The surface covered by this binder is a patch of helices and loops, where acidic side chains surround a glycine and a tyrosine. It belongs to the target, a contact-dependent growth inhibition system immunity protein from an unclassified Jatrophihabitans.

Target sequence: MKDFKALENLLAGYLHEDWRDEYESAWSAIRDFALSEPTHAPALGAEVHDLLERFSDEDDAVVAQFLTSDLGLGYAAEADGWGSYREWLLAVADQVDELLRGQPPEPPDRPRSGSAQV

Starting minibinder, 73 residues: SIEEKLFKSFVKYAIKKPLPPYPVAFYLKQENPELGKIAKKVAAKYVKKRKELGRPLTEEELEEIIEEVLKEQ

The binder's helix 2 and the loop before it lie across target G13 and Y14, reaching target E8, D18 and E37, while its helix 3 meets target D21 and E22. All structures and binding effects here, however plausible, are computed rather than measured.

## Trial 1

What does Y27F + E31N + R50W do to the starting design?

Result: The variant is predicted to bind more weakly. Binder Y27 loses the hydroxyl suited to its hydrogen bonds with target E37 and H40, and R50 loses the charge that pairs with target E22. Binder E31 has no steady contact. No reliable pose emerges, so the cause stays open.

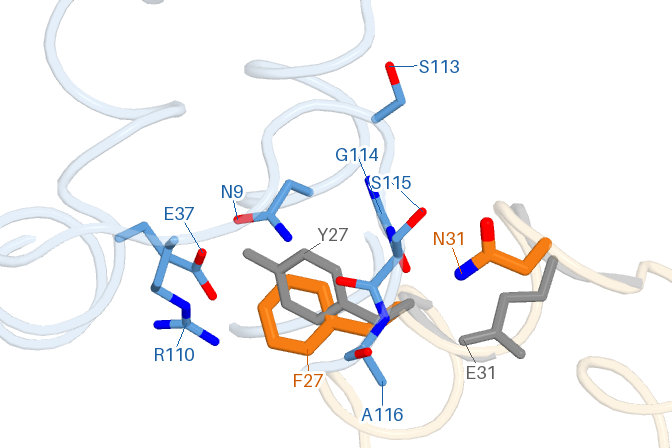
Y27F and E31N laid onto the earlier pose near target N9 and E37, with old side chains gray, new ones orange and target residues blue. The close-ups each come from a single predicted structure, whose polar contacts are dashed; the text follows the consensus of the predictions, so the two can differ.

## Trial 2

How does F26Y + E31L, both in helix 2, fare?

Result: It brings a predicted loss. Binder F26 rests against target E8 and N9, where an added hydroxyl may fit poorly. The variant's placement is uncertain, however, and E31L could also contribute.

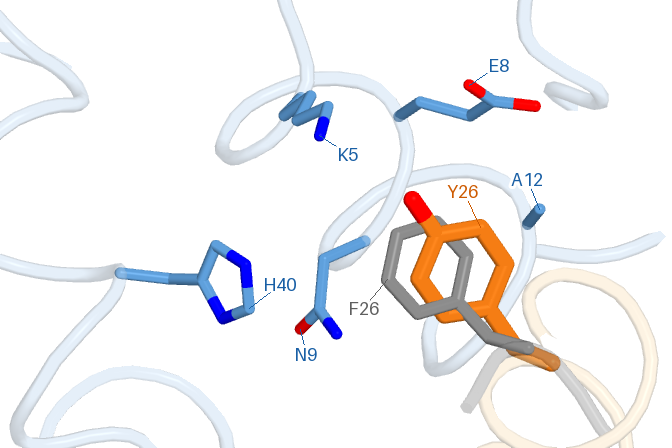
F26Y beside target K5, E8, N9 and H40.

## Trial 3

What follows from P23A + K40M + E67K, spread over three helices?

Result: This design is predicted to bind more tightly and becomes the running best. Binder P23 lies against target G13 and Y14, and A23 retains the Y14 contact. K40M removes a faint touch on target E17, while binder position 67 stays out of contact. Alanine offers a backbone NH that proline lacks, which may help, but the contacts do not explain the gain.

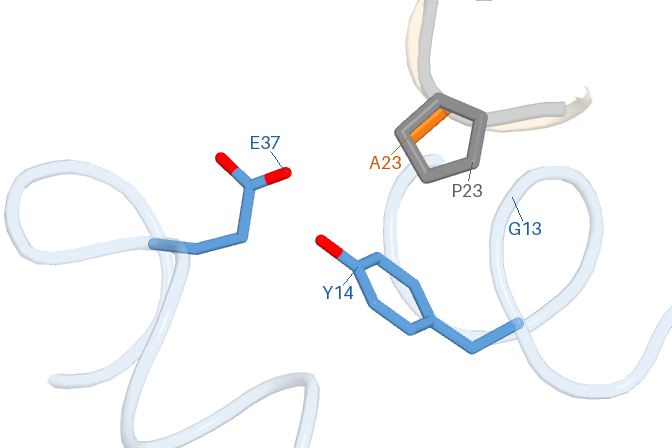
P23A beside target G13, Y14 and E37.

## Trial 4

What happens with P21K + V47I?

Result: The pair is predicted to destabilize the complex greatly. Binder P21, early in helix 2, grazes target E22, and V47 in helix 3 sits against target D21 and E22. With no dependable pose, lost proline rigidity and crowding by isoleucine are both only possibilities.

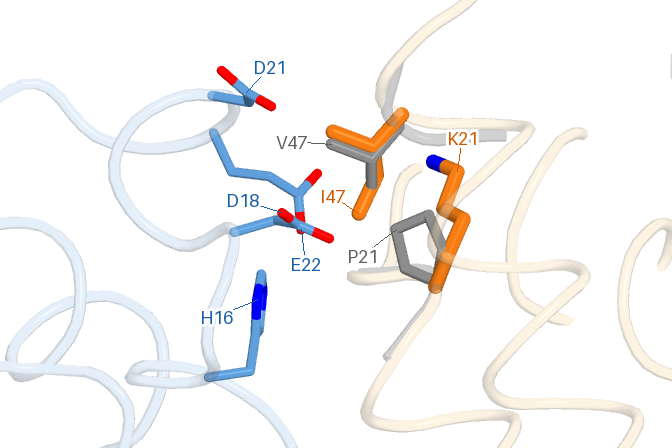
V47I and P21K laid onto the earlier pose near target D18, D21 and E22.

## Trial 5

And if the combination is A23P + N32D + V47I?

Result: The predicted loss is large, and the binder cannot be placed reliably. Proline already fits against target Y14 in the starting design, and binder loop residue N32 has no steady partner. Suspicion falls on V47I, shared with the previous trial, though it is never tested alone.

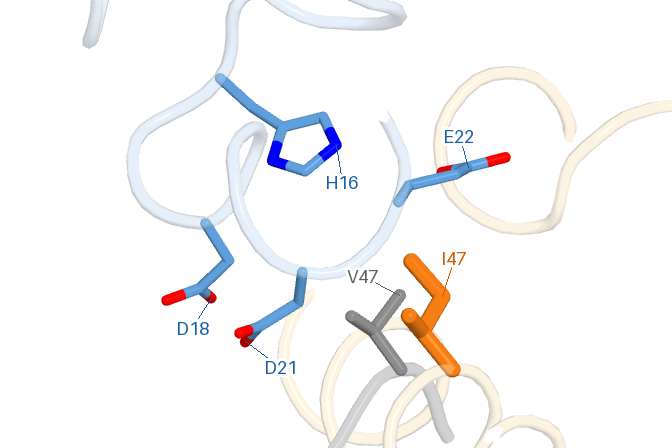
V47I near target H16, D18, D21 and E22.

## Trial 6

Where does L19V + A23S + R50E leave the design?

Result: Predicted binding is about unchanged, and the running best stays. Binder S23 keeps the contact with target Y14 and adds hydrogen bonds to target N9 and E37, while V19 remains peripheral. R50E turns a salt bridge with target E22 into a meeting of like charges, but binder K48 gains a bridge to target D21. These effects may cancel.

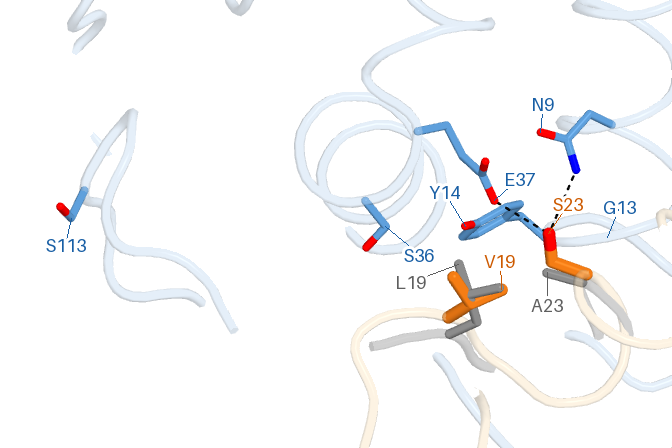
A23S and L19V near target N9, Y14, S36 and E37.

## Trial 7

What comes of changing neighbours in helix 2, with F26W + Y27R?

Result: A large predicted gain makes this the running best. Binder W26 keeps phenylalanine's contacts with target E8 and N9, and its broader ring also reaches target K5 and H40. Binder R27 trades tyrosine's packing and hydrogen bonds for a salt bridge to target E37. Wider coverage and charge pairing probably help, in unknown shares.

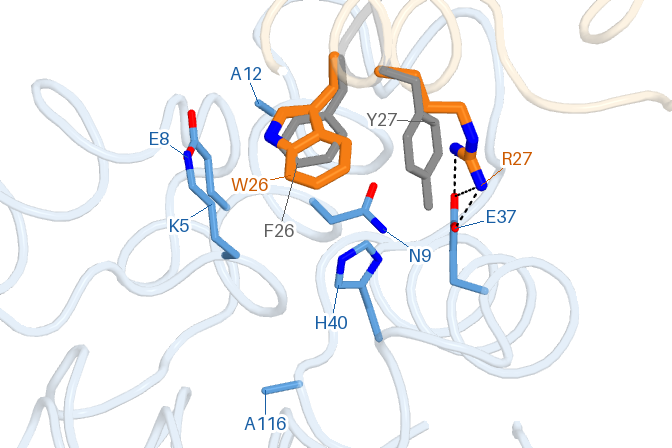
F26W and Y27R among target K5, E8, N9, E37 and H40.

## Trial 8

How does the complex respond to P20L + Y22R?

Result: Binding is predicted to be far weaker, with no trustworthy pose. In the running best, binder loop residue P20 leans on target Y14, while Y22 covers target G13, H16 and D18 and hydrogen-bonds to D18. Arginine complements the nearby acids but may be a poor substitute for that ring.

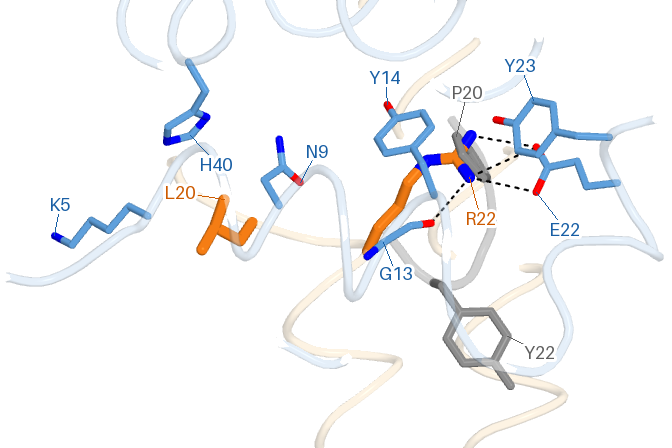
Y22R and P20L with target N9, G13, Y14 and E22.

## Trial 9

What about Y22R + V47L + K51E?

Result: The set is predicted to destabilize the complex severely. Besides removing the binder's Y22 ring, it reshapes V47 and reverses the charge of K51, which forms a salt bridge with target D21. Repulsion is plausible, but the new contacts are unresolved.

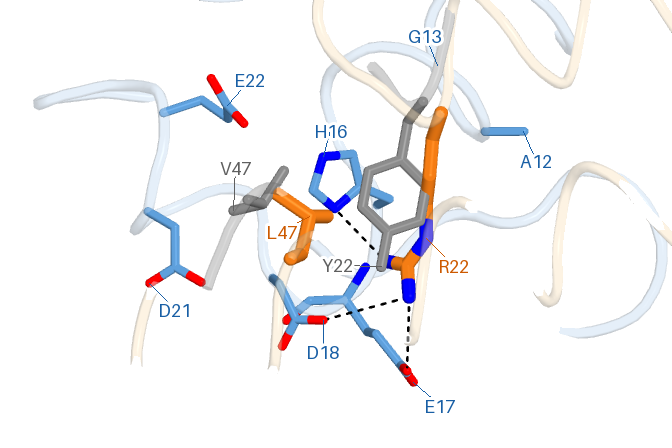
Y22R and V47L near target G13, H16, D18 and D21.

## Trial 10

What do the tyrosines of W26Y + K29Y do in helix 2?

Result: They give a large predicted loss and no settled pose. The smaller ring may not span target K5, E8, N9 and H40 as binder W26 does, and a neutral tyrosine cannot reproduce the salt bridge from binder K29 to target E8.

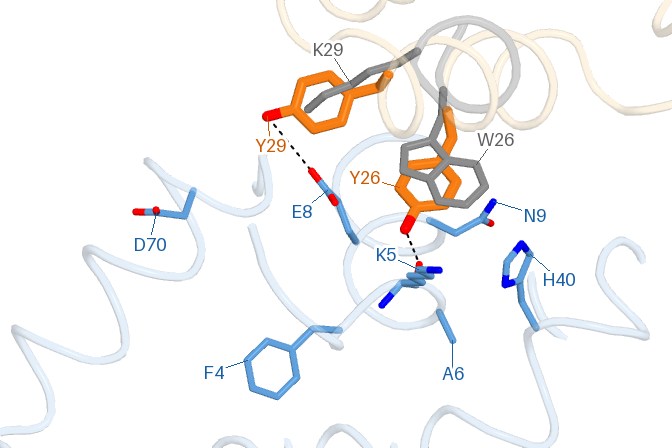
W26Y and K29Y near target K5, E8, N9 and H40.

## Trial 11

How does S9A + R50K compare with the running best?

Result: It is predicted to stabilize the complex, and both substitutions carry forward. Binder position 9, in helix 1, has no steady contact before or after, and K50 only brushes target E22, where arginine makes a salt bridge. The contacts do not account for the gain, although alanine may favor the helix.

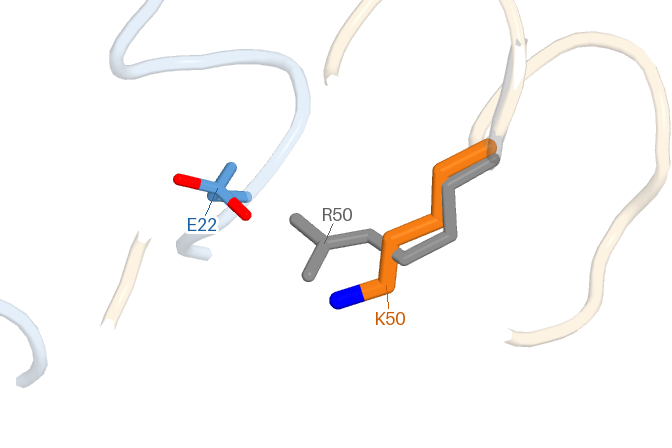
R50K beside target E22.

## Trial 12

What is the effect of L19D + Y22G?

Result: The variant is predicted to bind much more weakly, and its position is uncertain. Glycine removes the ring covering target G13, H16 and D18 and may loosen helix 2. Binder L19 skims target Y14, S36 and E37, so aspartate there could also meet repulsion.

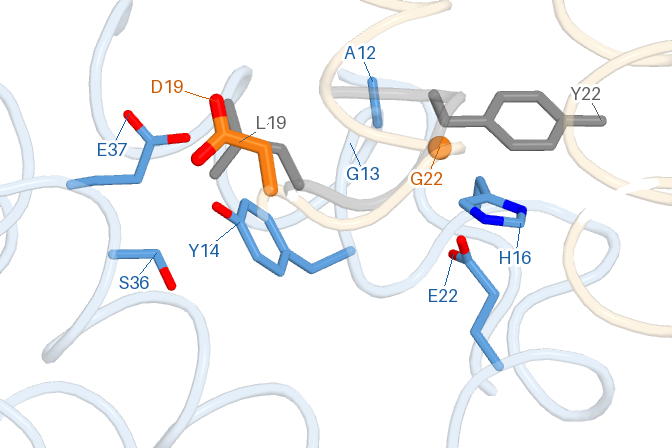
Y22G and L19D near target G13, Y14, H16 and E37.

## Trial 13

Which way does P20I + R27N move the prediction?

Result: It moves to a large predicted loss. Asparagine is short and uncharged, so it cannot keep binder R27's salt bridge to target E37. Isoleucine may also alter the binder loop lying on target Y14. No credible pose separates these explanations.

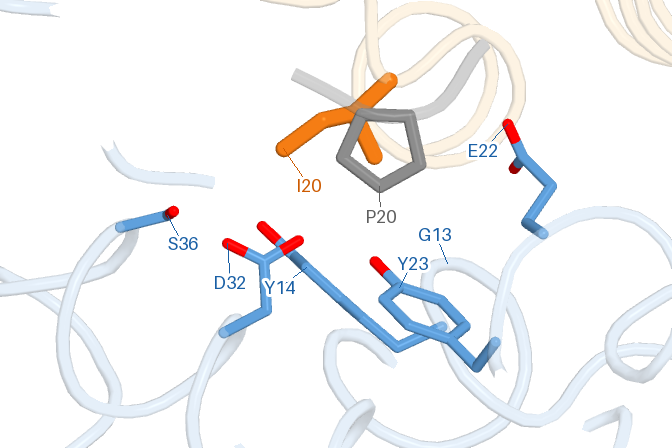
P20I laid onto the earlier pose near target G13, Y14 and Y23.

## Trial 14

What does Y22S + W26L + Q30D do along helix 2?

Result: Far weaker binding is predicted, without a clear pose. Both aromatic contacts, binder Y22 and W26, give way to smaller side chains, and Q30, which hydrogen-bonds to target K5, becomes shorter and acidic. Lost packing is a likely contributor.

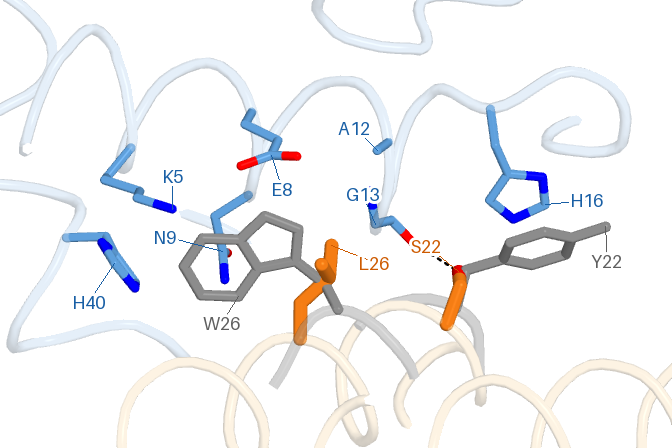
W26L and Y22S near target K5, E8, G13 and H16.

## Trial 15

How does K17R + V47F turn out?

Result: It is predicted to destabilize the complex sharply. Binder K17, in helix 1, only grazes target S36, and arginine preserves its charge. A bulky ring against target D21 and E22 seems the likelier cause, though the variant's geometry is unreliable.

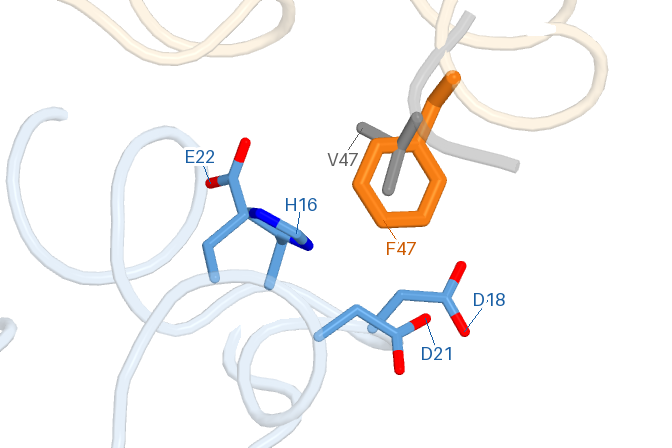
V47F near target H16, D18, D21 and E22.

## Trial 16

What changes with L19N + P20H + K48R?

Result: A large predicted loss accompanies a different pose. Binder N19 and the backbone of H20 hydrogen-bond to target N9, and H20 lies on target G13 as well as Y14. Binder position 48 has no steady contact in either design. The new bonds apparently do not make up for the rearrangement.

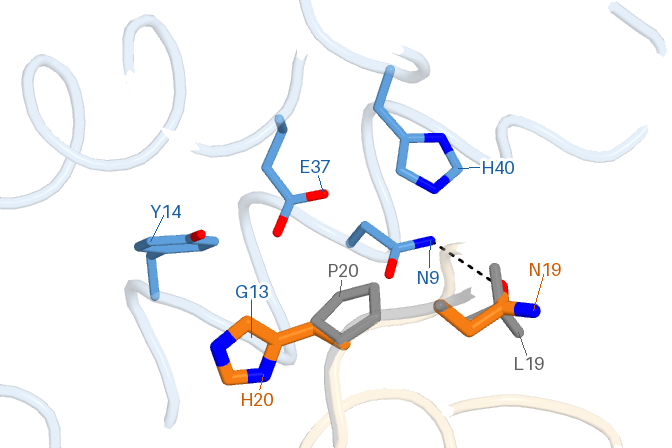
P20H and L19N near target N9, G13 and Y14, with the old binder laid onto the new pose.

## Trial 17

What should we expect from P20V + R27W + K48H?

Result: This variant is predicted to bind far more weakly. Binder V20 still meets target Y14, W27 lies against target E37 and H40 with a hydrogen bond to E37, and H48 hydrogen-bonds to target D18. Yet the salt bridges from binder R27 to target E37 and from binder K29 to target E8 vanish, which may outweigh the additions.

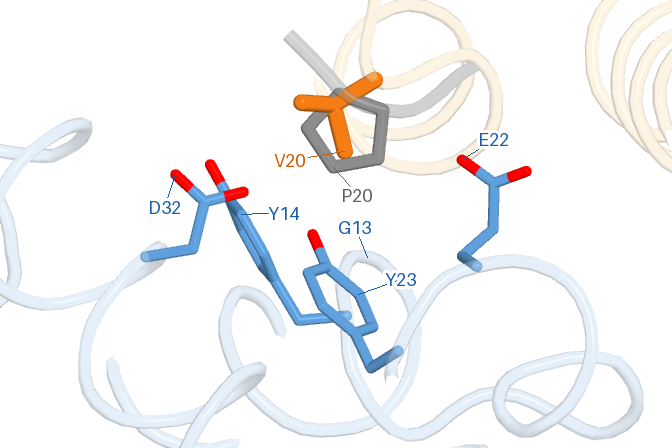
P20V near target G13, Y14 and Y23.

## Trial 18

Where does L19Y + K51T lead?

Result: The predicted loss is large. Binder Y19 touches the target as lightly as leucine does. Binder T51 still rests against target D21 but lacks lysine's salt bridge, suggesting that charge matters here, although the pair does not isolate it.

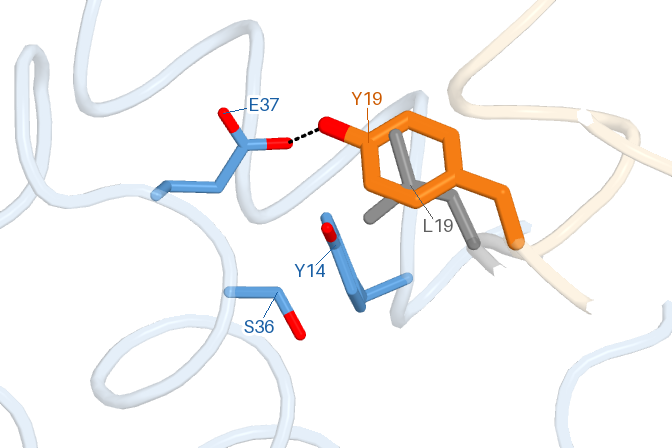
L19Y near target Y14, S36 and E37.

## What the predictions favor

The overall best design comes from trial 11 and carries S9A + P23A + F26W + Y27R + K40M + R50K + E67K. It is predicted to bind far more tightly than the start, with a confidently modelled interface.

Final sequence: SIEEKLFKAFVKYAIKKPLPPYAVAWRLKQENPELGKIAMKVAAKYVKKKKELGRPLTEEELEEIIKEVLKEQ

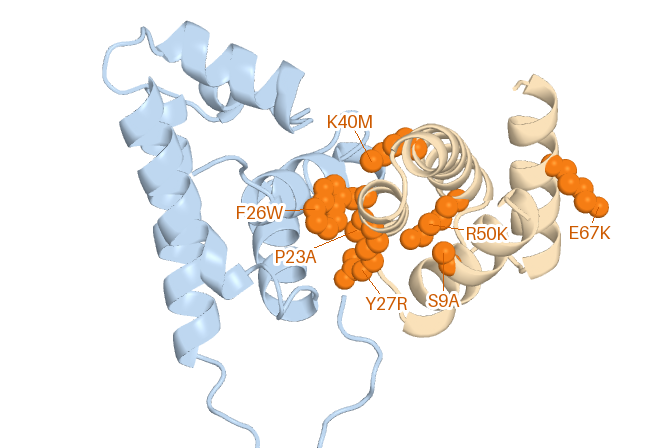
The whole final complex, with the target pale blue, the binder pale orange and side chains that differ from the start as orange spheres.

At the centre, the predictions favor compact binder residues: P20 against target Y14, and A23 against target G13 and Y14, with a hydrogen bond between the A23 and G13 backbones. On either side they favor aromatic rings, with binder Y22 over target G13, H16 and D18, and binder W26 across target K5, E8, N9 and H40.

Around this core, they favor positive charges at particular sites: binder R27 for target E37, binder K29 for target E8 and binder K51 for target D21. Binder Q30 adds a hydrogen bond to target K5, and the small V47 fits against target D21 and E22. A salt bridge from binder position 50 appears dispensable.

The predictions argue against replacing binder P20 or Y22, shrinking W26, enlarging V47, or removing the charges at 27, 29 and 51. Since every trial combines substitutions, each of these preferences remains an inference.